Designing a nanobody against a DUF3783 domain-containing protein

The target is a DUF3783 domain-containing protein from Bacillota: MQQKSTQKILLFSVAAQKVEKIKALCKNLGISVQQVEKSDYGQKLGAIAGITGFKKDGSRYSGADFPAELLVFSGINSSQMDIFLAEYKKAGIEPIGCKAVVTPDNVFWSADKLFREIFREHLFMNR

The starting nanobody, numbered sequentially, is the first reference: QVQLQESGGGLVQPGSSLRLSCAASGFTFSRYEMHWVRQAPGKGPEWVSSIGGGGDKINYATSVKGRFSISRDNPSKTLYLQMNSLRPEDSAVYYCARLNGDDTGVTKGAFSYRGQGTQVTVSS

The two are predicted to dock like this:
Amino acid sequence: MQQKSTQKILLFSVAAQKVEKIKALCKNLGISVQQVEKSDYGQKLGAIAGITGFKKDGSRYSGADFPAELLVFSGINSSQMDIFLAEYKKAGIEPIGCKAVVTPDNVFWSADKLFREIFREHLFMNR
Amino acid sequence: QVQLQESGGGLVQPGSSLRLSCAASGFTFSRYEMHWVRQAPGKGPEWVSSIGGGGDKINYATSVKGRFSISRDNPSKTLYLQMNSLRPEDSAVYYCARLNGDDTGVTKGAFSYRGQGTQVTVSS
């Protein structure tokens, strides 16, 4: 079941003022924006995103904050993603370097695991 | 054309201090979080520290916390790493790095930028 309210962006380690700029942008795109609390970084992406069949397991993340900002698209197709990225650039909002999409595989990963995989990819891209 | 140039490395004894610098050009420096990454011979890259565009949101790897201090000077477009109480395991080529934030639909971020690196060698 796909509705406008299921199109969302999850923000990790993003300052509140920047989150507000992103919310203002997304208001006109029908995209909801969720600033994820650090205590939830150990939860499955599916649970954080509120995908049917997933629920939080009651644990709290006690690790370090992410060393970079992370933006995760949930329920957003490639066409809408391109529109968002174009509008983001036009709005002059400071860039976010780590971006991902919820997939059938990573929906079961913790946000912490997802971040480590993306960040490790950046470290090895100069091969 | 993003350019990053590290300097300040050298050969020092254990317990010494060094201050690394990174000169940035070709982008609006203050809009980007910046990172230090190091790579020892025969090992994969290891993230060391990060700092937000405004000088906030400072993070360190556990292995350097309490010994290393990251800072930036946005008017001069320069990133710094103050390294105190250096140990032999800190020996590596140190790179300053910026993540690519300009992706046009790439979900994993395709590329990052780094300079040529500066060698730090800690030995007696």

All structures here are computed models, and the binding outcomes drawn from them are predictions, not measurements.

What does L99G+N100D do to the binder's CDR3 loop? L99 rests against target G97, F119 and H122, while N100 only grazes target G97.

Prediction: The mutant has lower predicted affinity and no reliable pose, so the reference stays. Losing leucine's hydrophobic contact is a plausible cause, though the added charge may also matter.

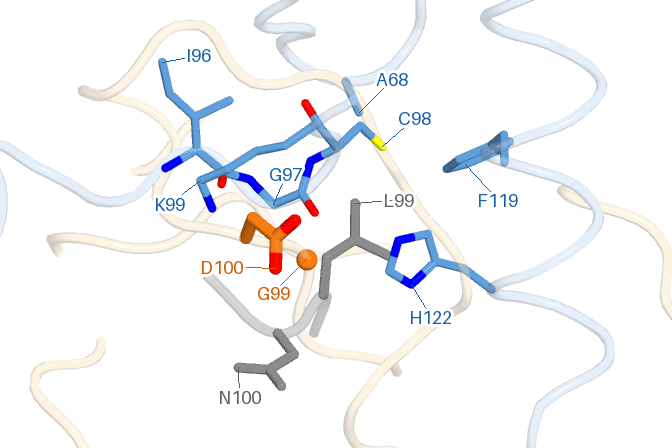
L99G+N100D is overlaid on the reference pose near target G97, F119 and H122, with old side chains gray, new ones orange and target residues blue. In every panel, a dashed line is a polar contact in that particular model; only those that persist from model to model count as bonds in the text.

How does G53A+N100G fare? G53 in CDR2 has no lasting contact, and N100 just brushes target G97.

Prediction: Predicted affinity is higher, and this mutant becomes the reference. A53 makes no stable contact, and G100 skims target G97 and H122. Binder V106 gains packing with target F73, while L99 loses it with target G97. Glycine may let CDR3 settle differently, but neither change is tested alone.

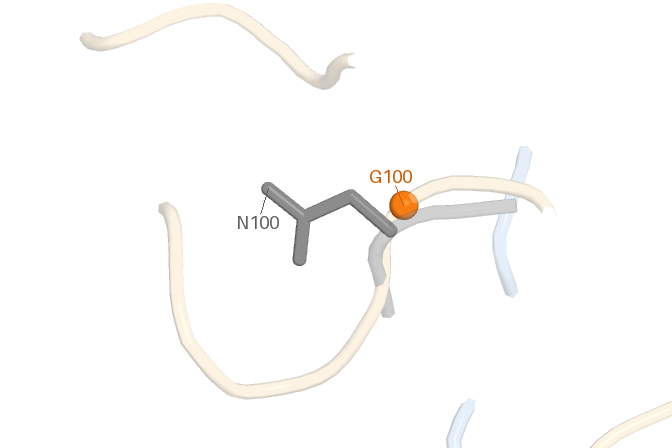
N100G is shown, with no target residue near enough to draw.

What follows from R31F+G100L+D102S? R31 in CDR1 hydrogen-bonds to the target's I93 backbone and lies against its P95. In CDR3, G100 lightly touches target G97 and H122, and D102 grazes target K89 and P95.

Prediction: Much lower affinity is predicted, without a dependable pose. Phenylalanine cannot make arginine's hydrogen bond, and leucine may crowd the loop.

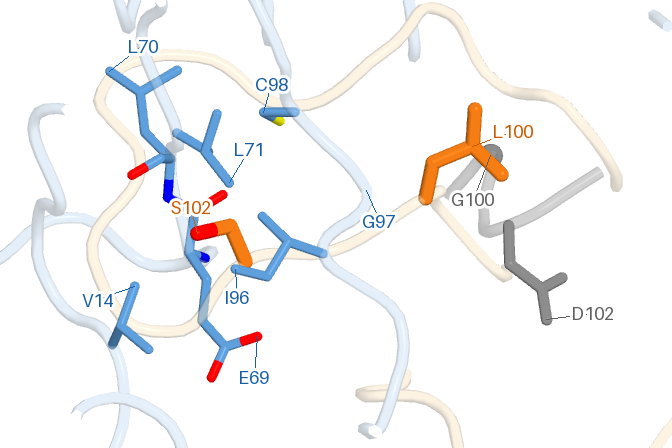
G100L+D102S is overlaid on the reference pose near target E69, L71 and G97.

What is the effect of S50I+F111Y? S50 in CDR2 contacts target P67 and hydrogen-bonds to its backbone, while F111 in CDR3 leans on target R127.

Prediction: Predicted affinity is far lower, and the binder's placement is uncertain. Isoleucine adds bulk and removes a hydroxyl, which may spoil a close polar fit, though tyrosine could contribute.

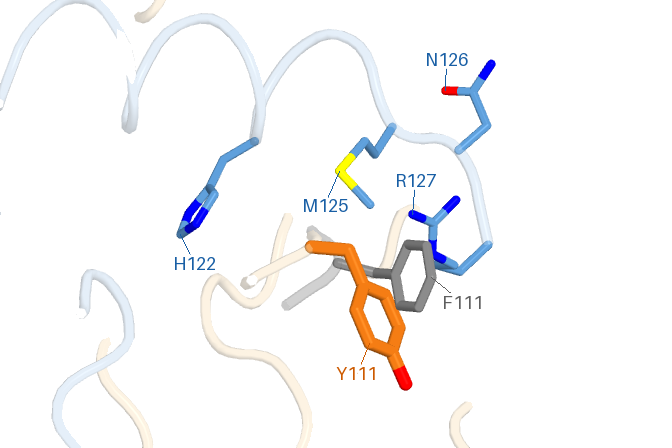
F111Y appears with target H122, M125, N126 and R127.

What about L99Y+G101D+F111E, all in CDR3? L99 meets target F119 and H122, G101 grazes target P95 and K99, and F111 contacts target R127.

Prediction: No trustworthy pose emerges, and predicted affinity is much lower. Two new negative charges and a large ring probably fit poorly where the loop had nonpolar side chains or none.

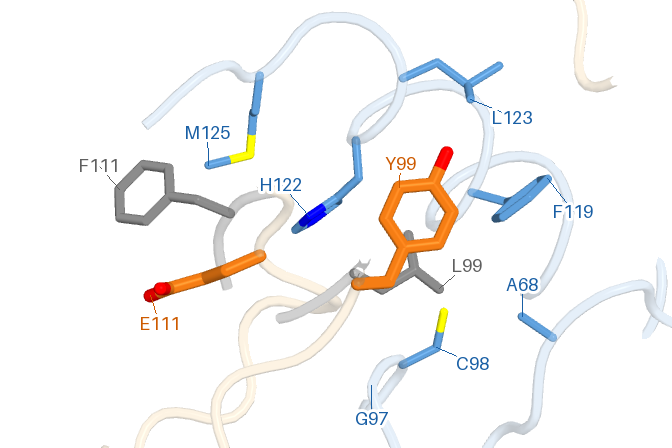
L99Y+F111E is shown beside target F119, H122 and M125.

Where does R31L+K57T lead? R31 bonds to the target's I93 backbone and rests on its P95. K57 in CDR2 hydrogen-bonds to the backbone of target S13 and lies against target A15.

Prediction: This mutant has far lower predicted affinity and cannot be placed reliably. Both changes shorten a positively charged side chain and remove its charge, which may leave the target's backbone without its hydrogen-bond partners.

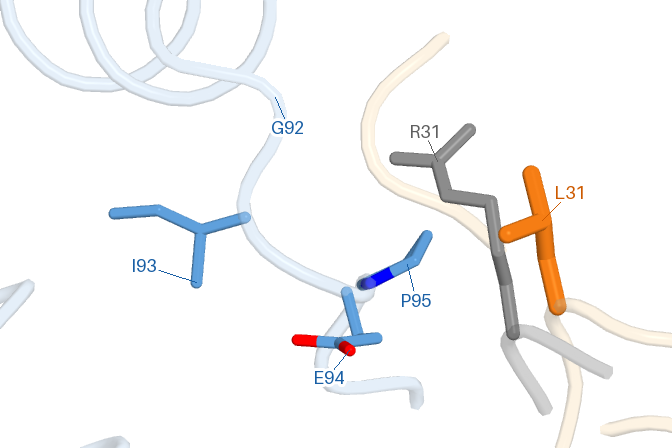
R31L is shown with target G92, I93, E94 and P95.

How does the target take Y32E+L99Y? Y32 in CDR1 covers target P95, and L99 sits against target F119 and H122.

Prediction: Predicted affinity is again far lower, with no settled pose. Glutamate is likely a poor substitute for a ring against proline. Both mutants containing L99Y fare badly, which suggests crowding without proving it.

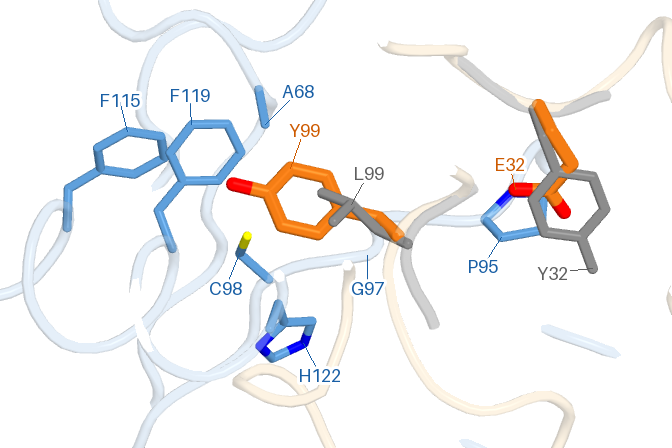
Y32E+L99Y is overlaid on the reference pose near target P95, F119 and H122.

What happens with Y32F+E33R+D102G? Y32 lies on target P95, and D102 skims target K89 and P95. E33 in CDR1 contacts target A68 and hydrogen-bonds to the backbone of target E69, close to that residue's own negative charge.

Prediction: Affinity is predicted to be much lower, and the pose is unresolved. Reversing the charge at position 33 should relieve repulsion, but arginine may not reproduce glutamate's backbone bond. The other two changes could also be responsible.

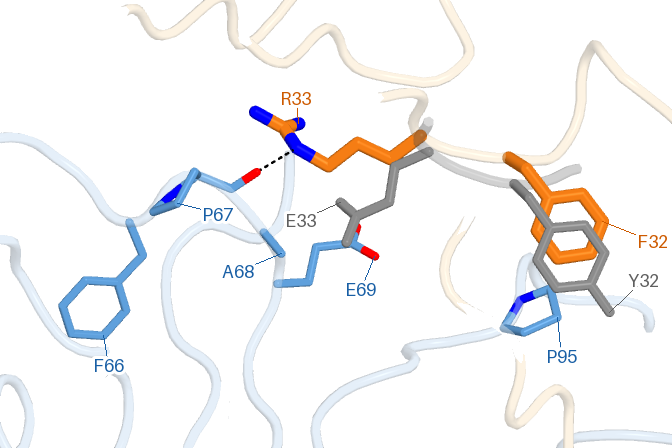
Y32F+E33R appears with target A68, E69 and P95.

How does T104S+V106I+A110G compare? In CDR3, T104 brushes target K99, and A110 rests on target H122. V106 sits in a patch formed by the target's strand residues F73, K99, A100 and V101 and its helical M81.

Prediction: Predicted affinity is far higher, making this the new reference. S104 has no lasting contact, I106 only grazes target K99, and G110 skims target E121, H122 and M125. Binder L99 regains its packing with target G97, but the contacts do not explain so large a gain.

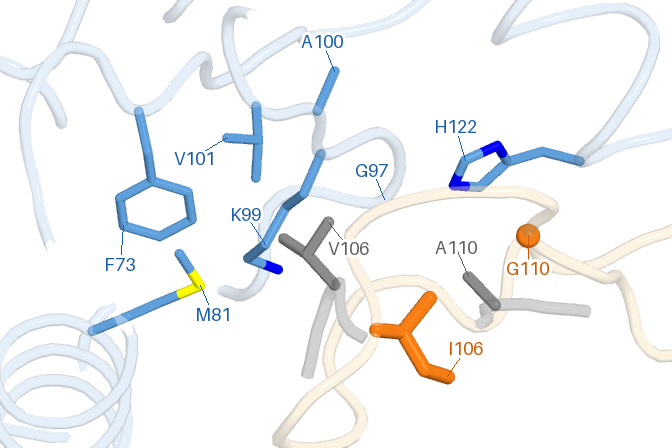
V106I+A110G is shown with target F73, M81, K99 and H122.

What does I106P do on its own? In the reference, I106 makes only glancing contact with target K99.

Prediction: The mutant takes over as the reference, with higher predicted affinity. P106 nestles against target F73, M81, K99, A100 and V101. Binder K57 gains a salt bridge with target D65, and binder D103 gains packing and a salt bridge with target K89. Proline restricts the backbone and may hold the loop in a shape that suits this largely hydrophobic patch.

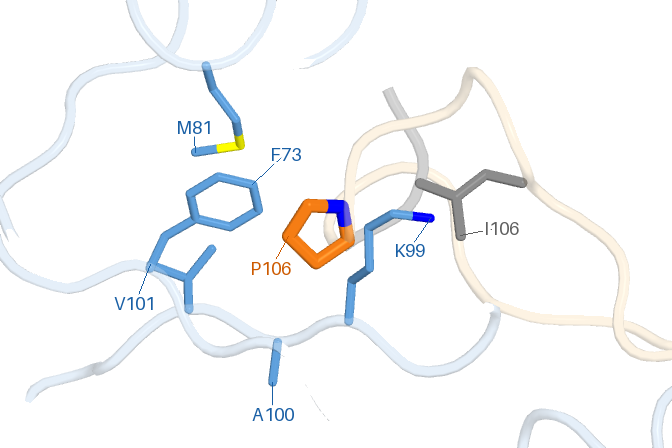
I106P appears among target F73, M81, K99, A100 and V101.

And S112G? Near the end of CDR3, S112 forms backbone-to-backbone hydrogen bonds with target H122, M125 and R127. It also rests against target L123 and hydrogen-bonds to its backbone.

Prediction: This single change gives far lower predicted affinity. G112 merely brushes target H122, M125 and N126. Binder H35 loses contact with target L123, binder K57 loses its salt bridge, and binder L99 trades target G97 for F119. Glycine lacks the hydroxyl and is more flexible, which probably loosens the backbone pairing at the end of the target's helix.

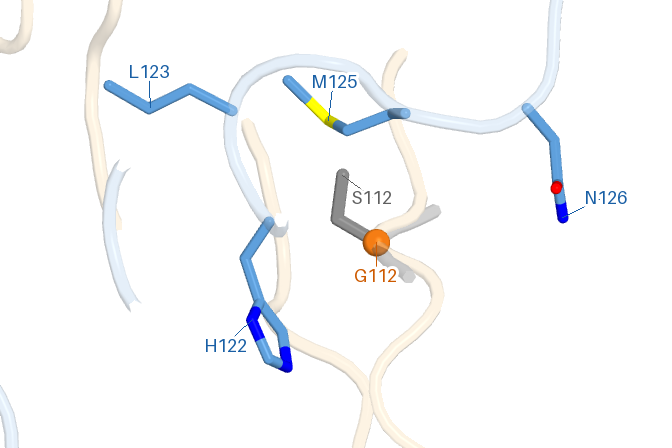
S112G is shown beside target H122, L123, M125 and N126.

What comes of P106I+S112A? P106 occupies the patch around target F73, and S112 bonds to the target's backbone at H122, L123, M125 and R127.

Prediction: Predicted affinity is lower. I106 lies against target F84, L85, Y88 and K99, while A112 keeps only the backbone bond with target H122 and the packing with target L123. Binder K108 gains contact with target M81 and a salt bridge with target D82, but binder D102 and D103 lose their hold on target P95 and K89, respectively. Both a shifted loop and lost hydrogen bonds may contribute.

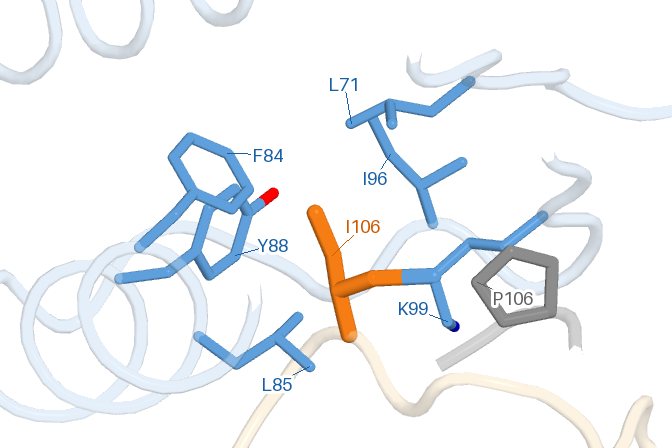
P106I is shown near target F84, L85, Y88 and K99, with the reference binder overlaid on the mutant's pose.

How does CDR3 respond to D102W+G110M? D102 rests on target P95, and G110 lightly touches target E121, H122 and M125.

Prediction: Much lower affinity is predicted, despite the added packing. W102 meets target L85, Y88, P95 and K99, and M110 meets target C98, K99 and H122. Binder S112 gains a bond to target H122 but loses one to target R127, and binder S50 loses its packing with target P67. The bulky side chains may push the binder out of its earlier fit.

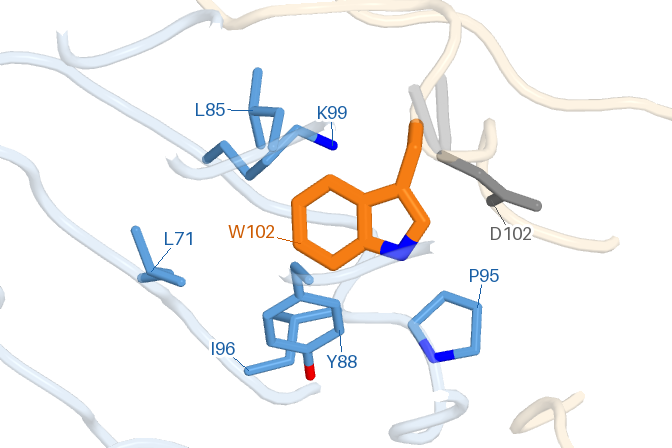
D102W appears with target L85, Y88, P95 and K99.

What does D103G+F111K+S112A bring? D103 packs and forms a salt bridge with target K89, F111 lies across target M125 and R127, and S112 bonds to the target backbone nearby.

Prediction: Predicted affinity ends up far lower. G103 has no stable contact, K111 only skims target M125, N126 and R127, and A112 again holds just target H122 and L123. Binder G109 gains a backbone bond to target H122, but binder P106 loses target F73, K99 and A100. Several anchors seem to weaken together, and lysine may be repelled by target R127.

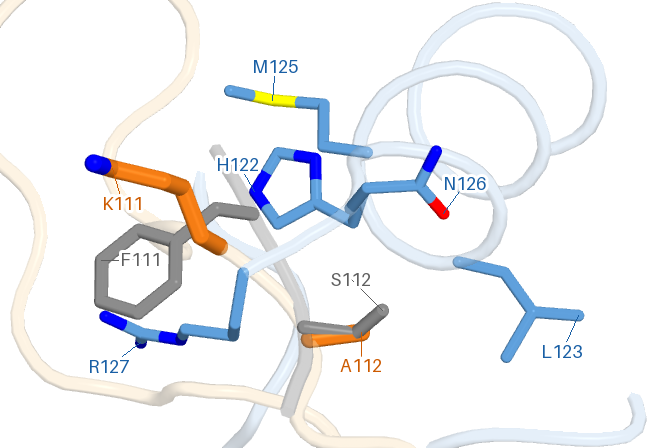
F111K+S112A is shown with target H122, L123, M125 and R127.

How does G105L+G110A turn out? Both glycines are in CDR3, where G105 grazes target L85 and G110 brushes target E121, H122 and M125.

Prediction: Higher predicted affinity makes this mutant the reference. L105 lies against target M81 and D82. A110, the starting residue restored, contacts target E121 and H122 and bonds to E121 through its backbone. Binder F111 and S112 gain hydrogen bonds to target H122, while binder H35 and V37 lose target L123 and binder K57 loses its bond to the target's S13 backbone. The new side chains may steady the loop against the target's helices, though their separate effects are unknown.

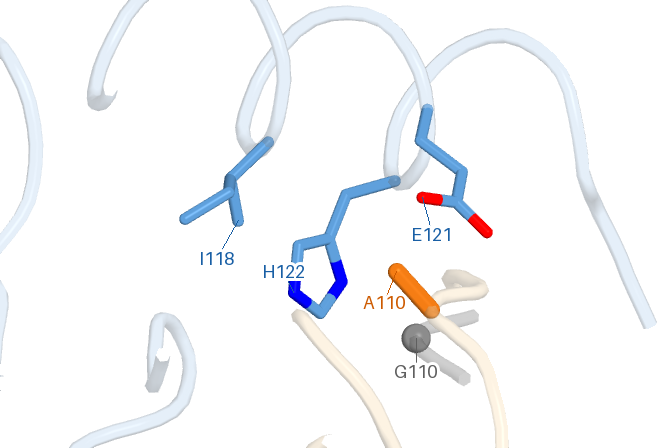
G110A appears beside target I118, E121 and H122.

The best design overall carries G53A+N100G+T104S+G105L+V106P, with a confidently modelled interface and far higher predicted affinity than the start: QVQLQESGGGLVQPGSSLRLSCAASGFTFSRYEMHWVRQAPGKGPEWVSSIGAGGDKINYATSVKGRFSISRDNPSKTLYLQMNSLRPEDSAVYYCARLGGDDSLPTKGAFSYRGQGTQVTVSS

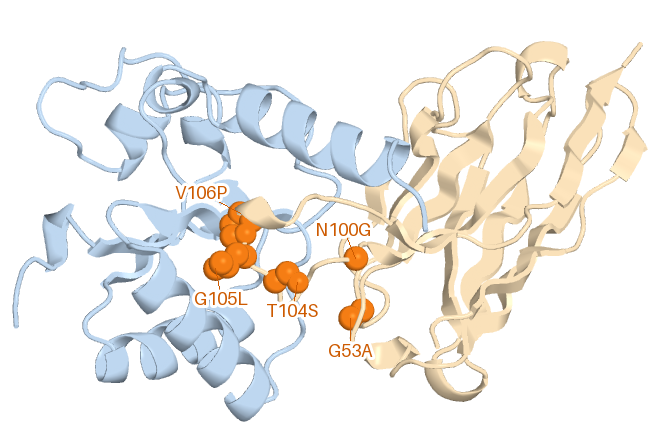
The whole final complex is shown, with the target pale blue, the binder pale orange and the side chains that differ from the start as orange spheres.

The predictions favor a binder whose CDR3 covers the target's patch around F73 and pairs with its backbone from H122 to R127. Single changes give the clearest evidence: proline over isoleucine at binder position 106, and serine over glycine at 112. Combined changes suggest leucine at 99 and 105, glycine at 100 and 101, a small residue at 110, phenylalanine at 111, and aspartate at 103 facing target K89.

Outside CDR3, the predictions favor keeping binder R31 and Y32 at the target's P95 loop, polar E33 and S50 at its P67 to E69 backbone, and positive K57 near its D65. The binder's framework residues P45 and W47 supply hydrophobic packing but are never varied. Mutants that remove hydrogen-bonding anchors, put a charge at 32 or 111, or add bulk at 50, 99, 100, 102 or 110 are disfavored, although most of those changes are only seen in combination.